Mutating a nanobody against a TfoX N-terminal domain

The binder covers a largely nonpolar patch of helix, strand and loop on its target, a TfoX N-terminal domain-containing protein from unclassified Chloroflexota. Nothing here has been measured: the structures and all effects on binding are a model's predictions.

Target sequence: MPYNLNLAQRIREILGVRSGLIEKKMFGGVGFLINGNMSCGVLGNDLIVRVGPDRNVSALSQAFAMPFLAPGGKPMAGWVLVALEGLQNDQDLQRWVEQGNEYAQSLPEKK

Starting nanobody: QVQLQESGGGLVQPGGSLRLSCAASGTSSSLSAAGWYRQAPGKERELVASIFNSGLTYYAESVEGRFTISRDNVKNTLYLQMNSLKPEDTAMYYCRDLRRNSWGQGTQVTVSS

Co-folded model of the target and the binder:
């Protein structure tokens, strides 16, 4: 399996049916977009969350959060990975998913 | 499952250098992702540097170019070389396995003229 299908299903259940939500396959995983803007996704067993550049430092201070590195090793400010070990509690997953959704909604709509 | 003990902190003048060490015990395997955090008084804890099993590294913008994270897999020890130290680097420094939710007692770094 290229990514954790159960984690993806848990994210779908949190996001529910909402306007502008699109699920897309991405390299090595699946992404959830709000109005064309990436919100969160699954890469392997990790959650990827777009928290935005203003929240980057505070997000990385939290347990199980790690820097997201682009191919080639460059850090992507405003993006974090969250290890599955920190997502066993549905409330923890919900807090991360809602953070990504909130940031994605704050951005101009993309077609 | 793993115990981490930080050492190597101290008092240093601006522009000076220190090398922090983090000894891992209670495990026979390499950490998959390890990092150094710091917390100054009255501030939130922040990730300073991390090193992944792949050998890729991450540095906070405030320390990039001045700090170097490394690992000795034989000794099971994580290092942070801190050069060109500034008063703003004053903090308690902690090492951690990024995939676990535990913190050691830390080692104090104080940069003062």
């Amino acid at each position: 399996m290229p990514y954790n299908l159960n984690l993806a299903q848990r994210i779908r259940e949190i996001l529910g049916v909402r306007s502008g939500l699109i699920e897309k396959k991405m390299f090595g995983g699946v992404g959830f977009l709000i109005n064309g803007n990436m919100s969160c996704g699954v890469l392997g067993n990790d959650l990827i969350v777009r928290v935005g550049p203003d929240r980057n430092v505070s997000a990385l201070s939290q347990a199980f959060a790690m820097p997201f590195l682009a191919p080639g090793g460059k850090p992507m400010a405003g993006w974090v990975l969250v290890a599955l070990e920190g997502l066993q509690n549905d409330q923890d997953l919900q807090r991360w998913v809602e953070q990504g959704n909130e940031y994605a909604q704050s951005l101009p709509e993309k077609k | 499952q793993v115990q981490l003990q930080e050492s190597g902190g101290g008092l240093v003048q601006p522009g000076g250098s220190l090398r922090l060490s983090c000894a891992a015990s209670g495990t026979s395997s390499s950490l998959s992702a390890a990092g150094w955090y710091r917390q100054a008084p009255g501030k939130e804890r922040e990730l300073v540097a991390s090193i992944f099993n792949s050998g890729l590294t991450y540095y906070a913008e405030s320390v990039e170019g001045r700090f170097t994270i490394s690992r000795d897999n034989v000794k099971n020890t994580l290092y942070l070389q801190m050069n060109s130290l500034k008063p703003e680097d004053t903090a308690m420094y902690y090492c951690r396995d990024l995939r676990r939710n535990s913190w050691g007692q830390g080692t104090q770094v104080t940069v003062s003229s």

Numbering is sequential along each chain, without an antibody scheme. Each step mutates the reference, the best design so far, which changes only when a variant outperforms it.

Step 1. The binder takes Tyr58 to Trp in CDR2 and Leu98 to Arg in CDR3. The tyrosine rests on target Leu60, Pro67 and Pro75, the leucine on Met66. The pair is predicted to render the binder far less potent. No reliable pose emerges; extra bulk and a charge beside methionine are both plausible causes.

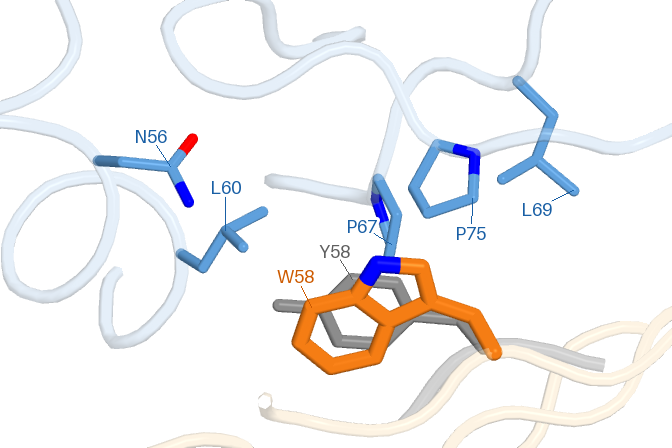
Tyr58 to Trp, overlaid on the reference pose near target Leu60, Pro67 and Pro75, with the old side chain gray, the new orange and target residues blue. Each close-up shows one of several predicted models, with close polar atoms joined by dashes; the text follows the consensus of the predictions, so the two can differ.

Step 2. Binder Tyr58 goes to His, and Arg96, which lies against target Ala63, to Asn. My reading of the prediction is that binding weakens greatly. The model cannot place this variant confidently, though Asn may be too short to stand in for Arg.

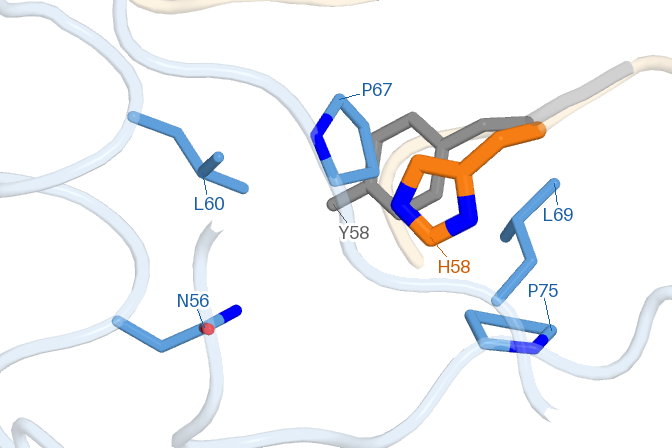
Tyr58 to His, overlaid on the reference pose near target Leu60, Pro67 and Pro75.

Step 3. Next come Arg96 to Val and Arg99 to Lys in CDR3. Arg99 forms a salt bridge with target Asp46 and leans on Met66 and Ala83. When these are introduced, predicted binding declines steeply. The pose is uncertain. Lys keeps the charge, but both mutations remove a guanidinium group, whose reach and hydrogen bonding may matter.

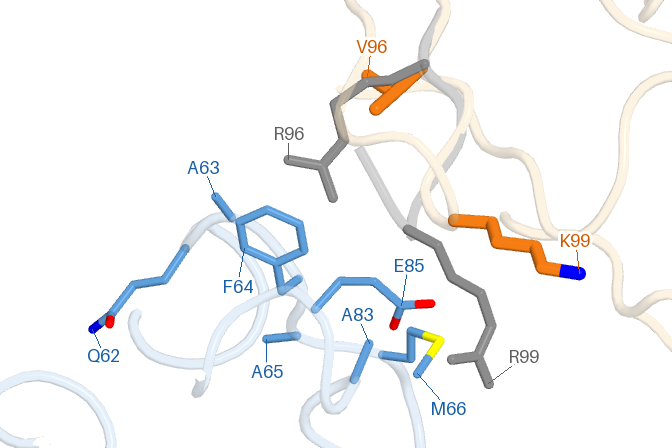
Arg96 to Val and Arg99 to Lys, overlaid on the reference pose near target Ala63, Met66 and Ala83.

Step 4. The mutations are Leu56 to Gly in CDR2 and Asn101 to Asp in CDR3. The leucine touches target Leu69 and Gly73, the asparagine Ala63 and Phe64. Together they make the binder bind better in the model, and both enter the reference. Gly56 only grazes Leu69, and Asp101 keeps the same partners. Binder Phe52 gains target Met66, and Arg96 hydrogen bonds to the Gln62 backbone, so the benefit may come from the loops settling differently.

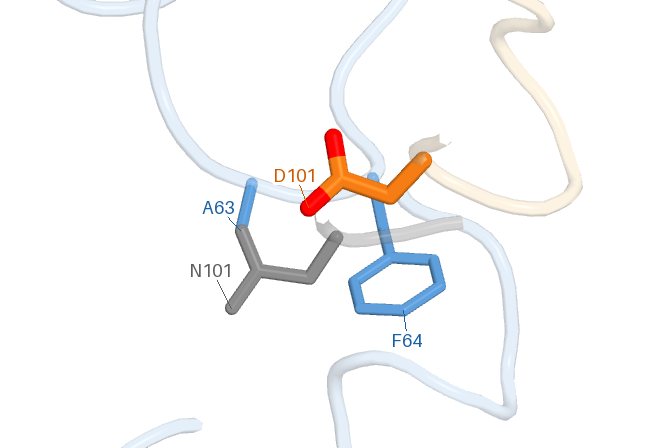
Asn101 to Asp beside target Ala63 and Phe64.

Step 5. Binder Tyr58, now also hydrogen bonded to target Asn56, goes to Leu, and Asp101, on Ala63 and Phe64, to Ser. With these applied, binding is expected to be sharply reduced. Without a dependable pose, I cannot say which mutation matters.

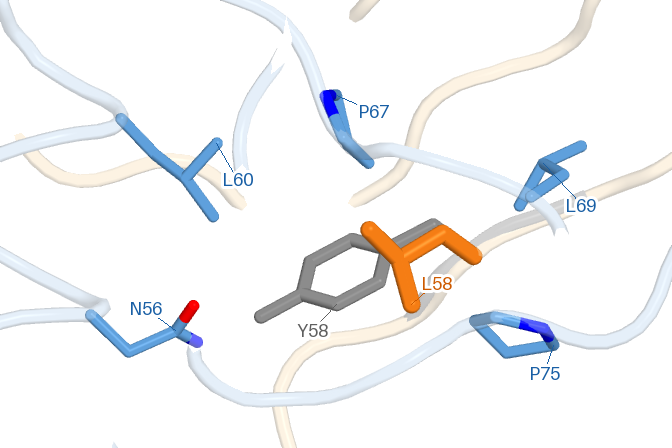
Tyr58 to Leu, overlaid on the reference pose near target Asn56, Leu60, Pro67 and Pro75.

Step 6. This step combines Phe52 to Arg, Tyr58 to Ala and Leu98 to Gly. The old binder residues together cover target Met66, Pro67, Leu69 and Pro75. The set is predicted to leave the binder much less potent. Its placement is unresolved, plausibly because so much nonpolar packing goes at once.

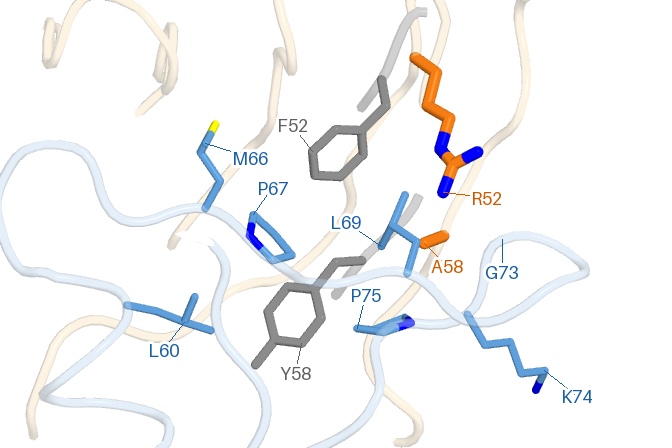
Tyr58 to Ala and Phe52 to Arg near target Met66, Pro67, Leu69 and Pro75.

Step 7. Binder Tyr58 and Leu98, which flank target Pro67 from the Pro75 and Met66 sides, both go to Val. I take from the model that binding weakens greatly. Val58 touches Pro67, Leu69 and Pro75 but loses Asn56 and Leu60, while Val98 touches Phe64 and Met66. Binder Ser50 gains Pro67, and Arg96 bonds to the Ala65 backbone. These contacts do not explain so large a loss.

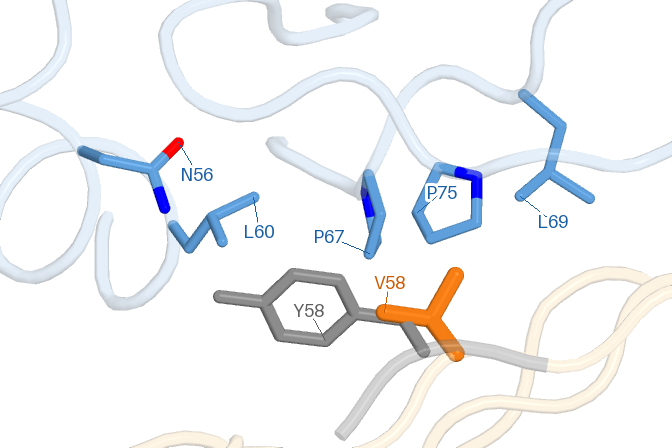
Tyr58 to Val near target Asn56, Leu60, Pro67, Leu69 and Pro75.

Step 8. Binder Phe52, lying across target Met66, Pro67 and Leu69, goes to Leu, and Asp101, on Ala63 and Phe64, returns to Asn. With their introduction, computed binding declines. Leu52 retains only Leu69, and Asn101 only Phe64. Binder Arg96 trades its Gln62 backbone bond for contact with Ala63, and framework Tyr37 loses a hydrogen bond to the Leu60 backbone. Leucine probably covers this surface less well than a ring, though either mutation could contribute.

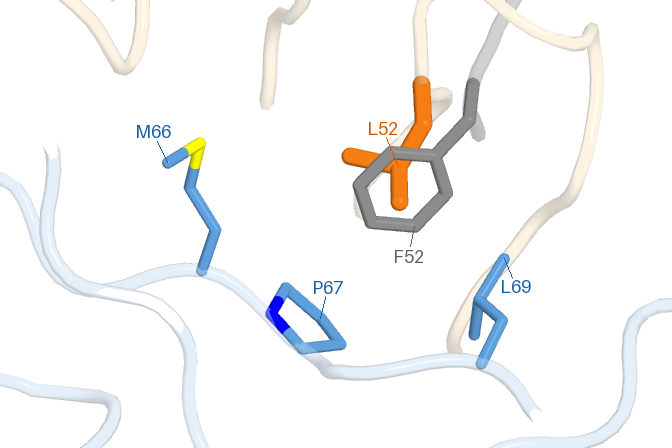
Phe52 to Leu near target Met66, Pro67 and Leu69.

Step 9. The binder takes Thr57 to Ala, Leu98 to Met and Arg99 to Asn. Thr57 skims target Leu69, Gly73 and Pro75; the others touch Met66, with Arg99 also pairing with Asp46. The model has this variant binding far worse. It finds no convincing pose, and since Asn cannot form the salt bridge, that is my main suspect.

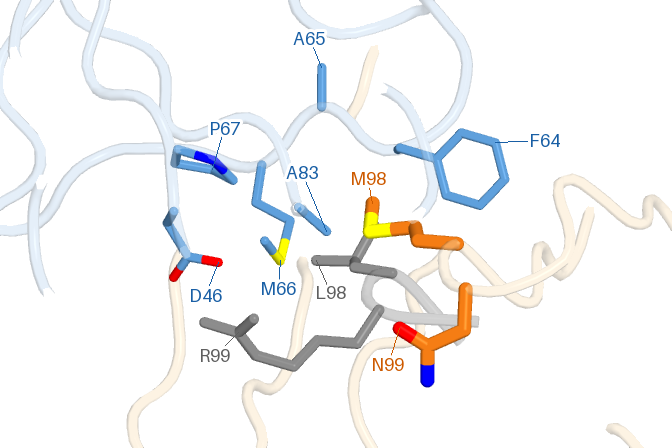
Arg99 to Asn and Leu98 to Met near target Asp46, Met66 and Ala83.

Step 10. Here we have Ser54 to Met, Leu98 to Gly and Asp101 to Lys. Binder Ser54 has no lasting contact, while the others sit on target Met66 and on Ala63 and Phe64, respectively. With all three applied, predicted binding is heavily reduced. The complex is poorly defined; stripping the side chain from Met66 or reversing the charge at binder position 101 could each be costly.

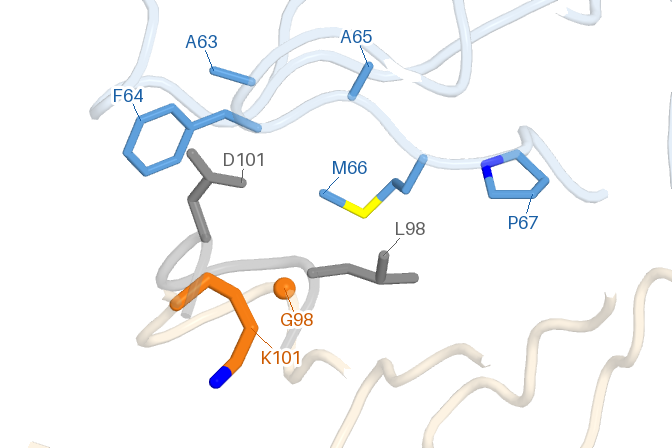
Leu98 to Gly and Asp101 to Lys, overlaid on the reference pose near target Ala63, Phe64 and Met66.

Step 11. Binder Phe52 goes to Trp, Thr57 to Asn and Arg99 to Lys. These positions face target Pro67, the loop around Gly73, and Asp46, respectively. The combination is expected to render the binder far less potent, and no trustworthy pose results. Lys99 recurs from step 3, hinting that charge alone is insufficient, but it is again not isolated.

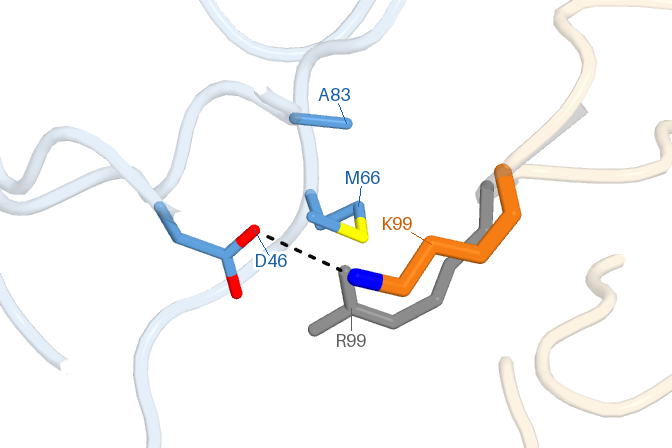
Arg99 to Lys near target Asp46, Met66 and Ala83.

Step 12. The mutations are Ser50 to Gln in CDR2 and Arg100 to Ile in CDR3, whose old side chains just brush target Pro67 and Phe64, respectively. Going by the prediction, binding weakens greatly. The binder has no settled placement. Such light contacts explain little, although Gln might crowd Pro67.

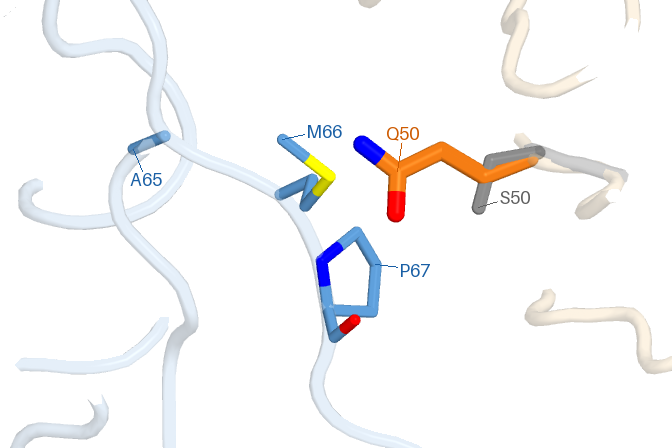
Ser50 to Gln, overlaid on the reference pose near target Ala65, Met66 and Pro67.

Step 13. Binder Gly56, marginally against target Leu69, and Asp101, on Ala63 and Phe64, both go to Val. When they are introduced, modelled binding falls steeply. Val56 packs against Leu69 and Gly73, but Val101 keeps only Phe64. Binder Tyr37 loses its bond to the Leu60 backbone, Leu47 leaves Leu60, and Phe52 leaves Met66. Added contact at the edge apparently fails to offset these losses.

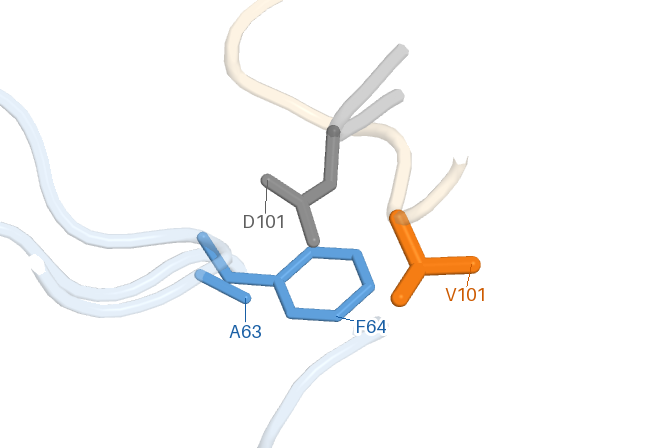
Asp101 to Val beside target Ala63 and Phe64.

Step 14. This step makes Ala33 to Gly in CDR1, Ser54 to Asp and Tyr58 to Phe. Binder Ala33 grazes target Met66, Ser54 has no stable partner, and Tyr58 spans Asn56, Leu60 and both prolines. These make the binder bind far worse in the prediction. Phe58 keeps Pro67 and Pro75 but loses Leu60 and the Asn56 hydrogen bond; Gly33 and Asp54 make no steady contact. The missing hydroxyl may matter, but so may added flexibility or charge.

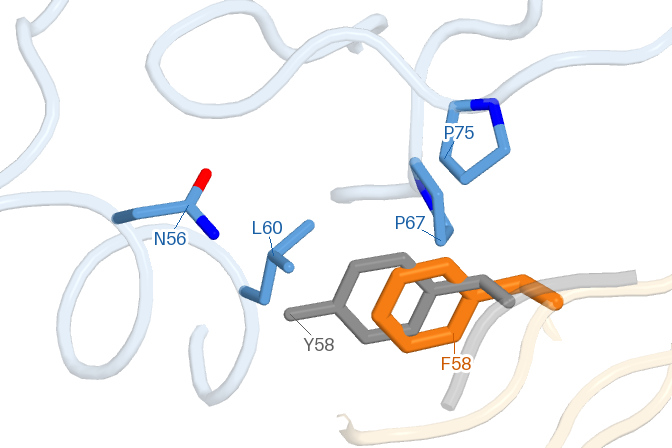
Tyr58 to Phe near target Asn56, Leu60, Pro67 and Pro75.

Step 15. The binder takes Ser29 to Ala, Ser30 to Arg and Leu98 to Phe. Neither CDR1 serine holds the target, while the leucine touches Met66. With these applied, predicted binding is enhanced, and all three join the reference. Phe98 spans target Met66 and Pro67, binder Tyr37 packs against Leu60, and Arg96 bonds to the Ala65 backbone. The broader ring is the likeliest cause, since Ala29 and Arg30 make no lasting contact, but it is not tested alone.

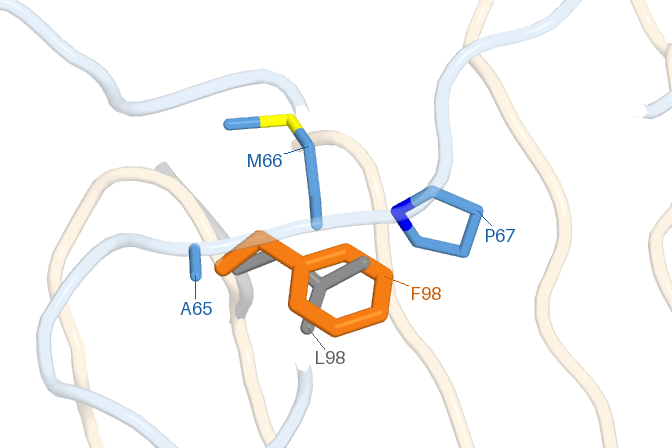
Leu98 to Phe near target Ala65, Met66 and Pro67.

Step 16. In CDR2, Asn53 goes to Glu and Tyr58 to Asp. The asparagine has no steady partner, and the tyrosine now touches only target Pro67 and Pro75. The pair is predicted to render the binder more potent, and both are carried forward. Glu53 makes no stable contact, Asp58 keeps just Pro75, and binder Phe52 loses Met66. The contacts do not explain the gain, but this design evidently needs no ring at position 58.

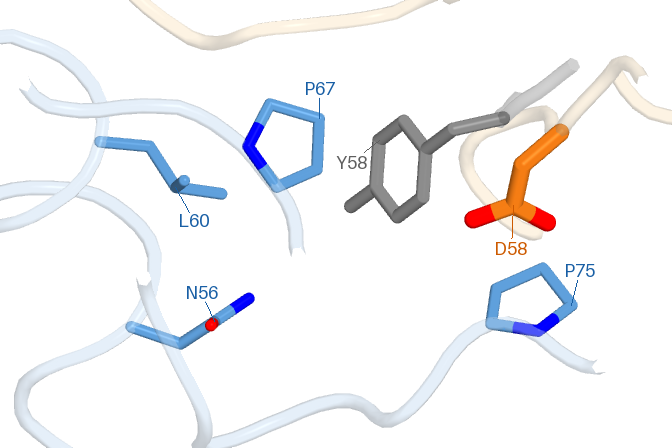
Tyr58 to Asp near target Asn56, Leu60, Pro67 and Pro75.

Step 17. Binder Asp58, on target Pro75, reverts to Tyr. Asp101, which touches Ala63 and Phe64 and now hydrogen bonds to the Phe64 backbone, reverts to Asn. I read the prediction as weaker binding. Yet Tyr58 regains Pro67, binder Phe52 regains Met66, and Asn101 keeps the same contacts. Packing does not account for this; the loss of negative charge might.

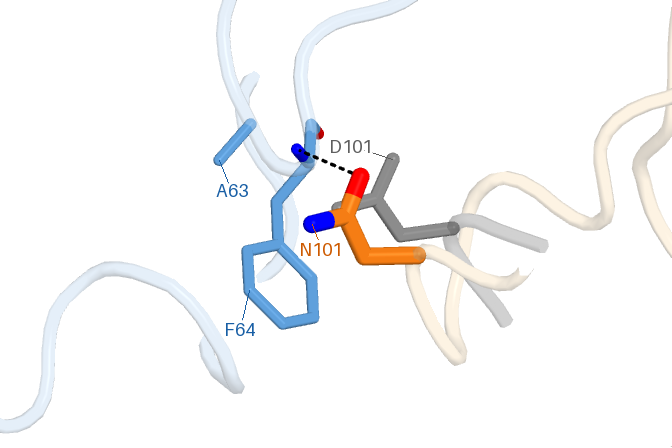
Asp101 to Asn beside target Ala63 and Phe64.

The best design is that of step 16, with a confidently modelled interface and far better predicted binding than the start. It carries Ser29 to Ala, Ser30 to Arg, Asn53 to Glu, Leu56 to Gly, Tyr58 to Asp, Leu98 to Phe and Asn101 to Asp.

Final sequence: QVQLQESGGGLVQPGGSLRLSCAASGTSARLSAAGWYRQAPGKERELVASIFESGGTDYAESVEGRFTISRDNVKNTLYLQMNSLKPEDTAMYYCRDFRRDSWGQGTQVTVSS

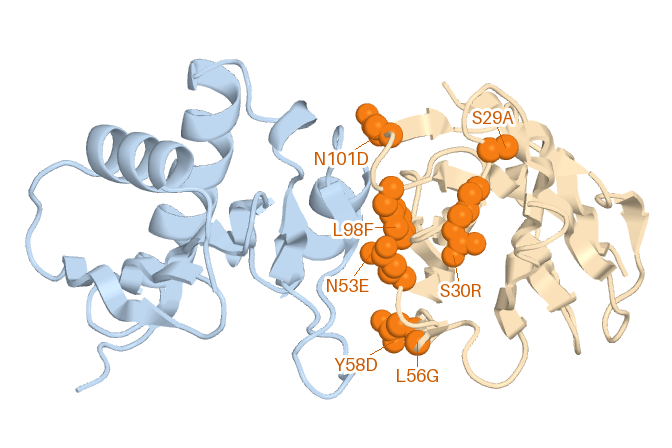
The final complex, with the target pale blue, the binder pale orange and side chains that differ from the start as orange spheres.

The predictions favor nonpolar cover over target Met66, Pro67 and Leu69, supplied by binder Phe98, Phe52 and framework Leu47. Around it they favor Arg99 pairing with target Asp46, Arg96 reaching the backbone of Leu60, Gln62 and Ala65, and Asp101 against Ala63 and Phe64. The framework holds the target's helix, with Tyr37 on Leu60, Glu44 on Val57 and the Arg45 backbone bonded to Ser61. At the CDR2 edge, Gly56 and Asp58 suffice.

The predictions disfavor variants that replace binder Arg96, Arg99, Phe52 or Asp101, or put small or charged residues at position 98. Since every step combines mutations, these preferences remain inferences, and extra contact does not by itself mean better predicted binding.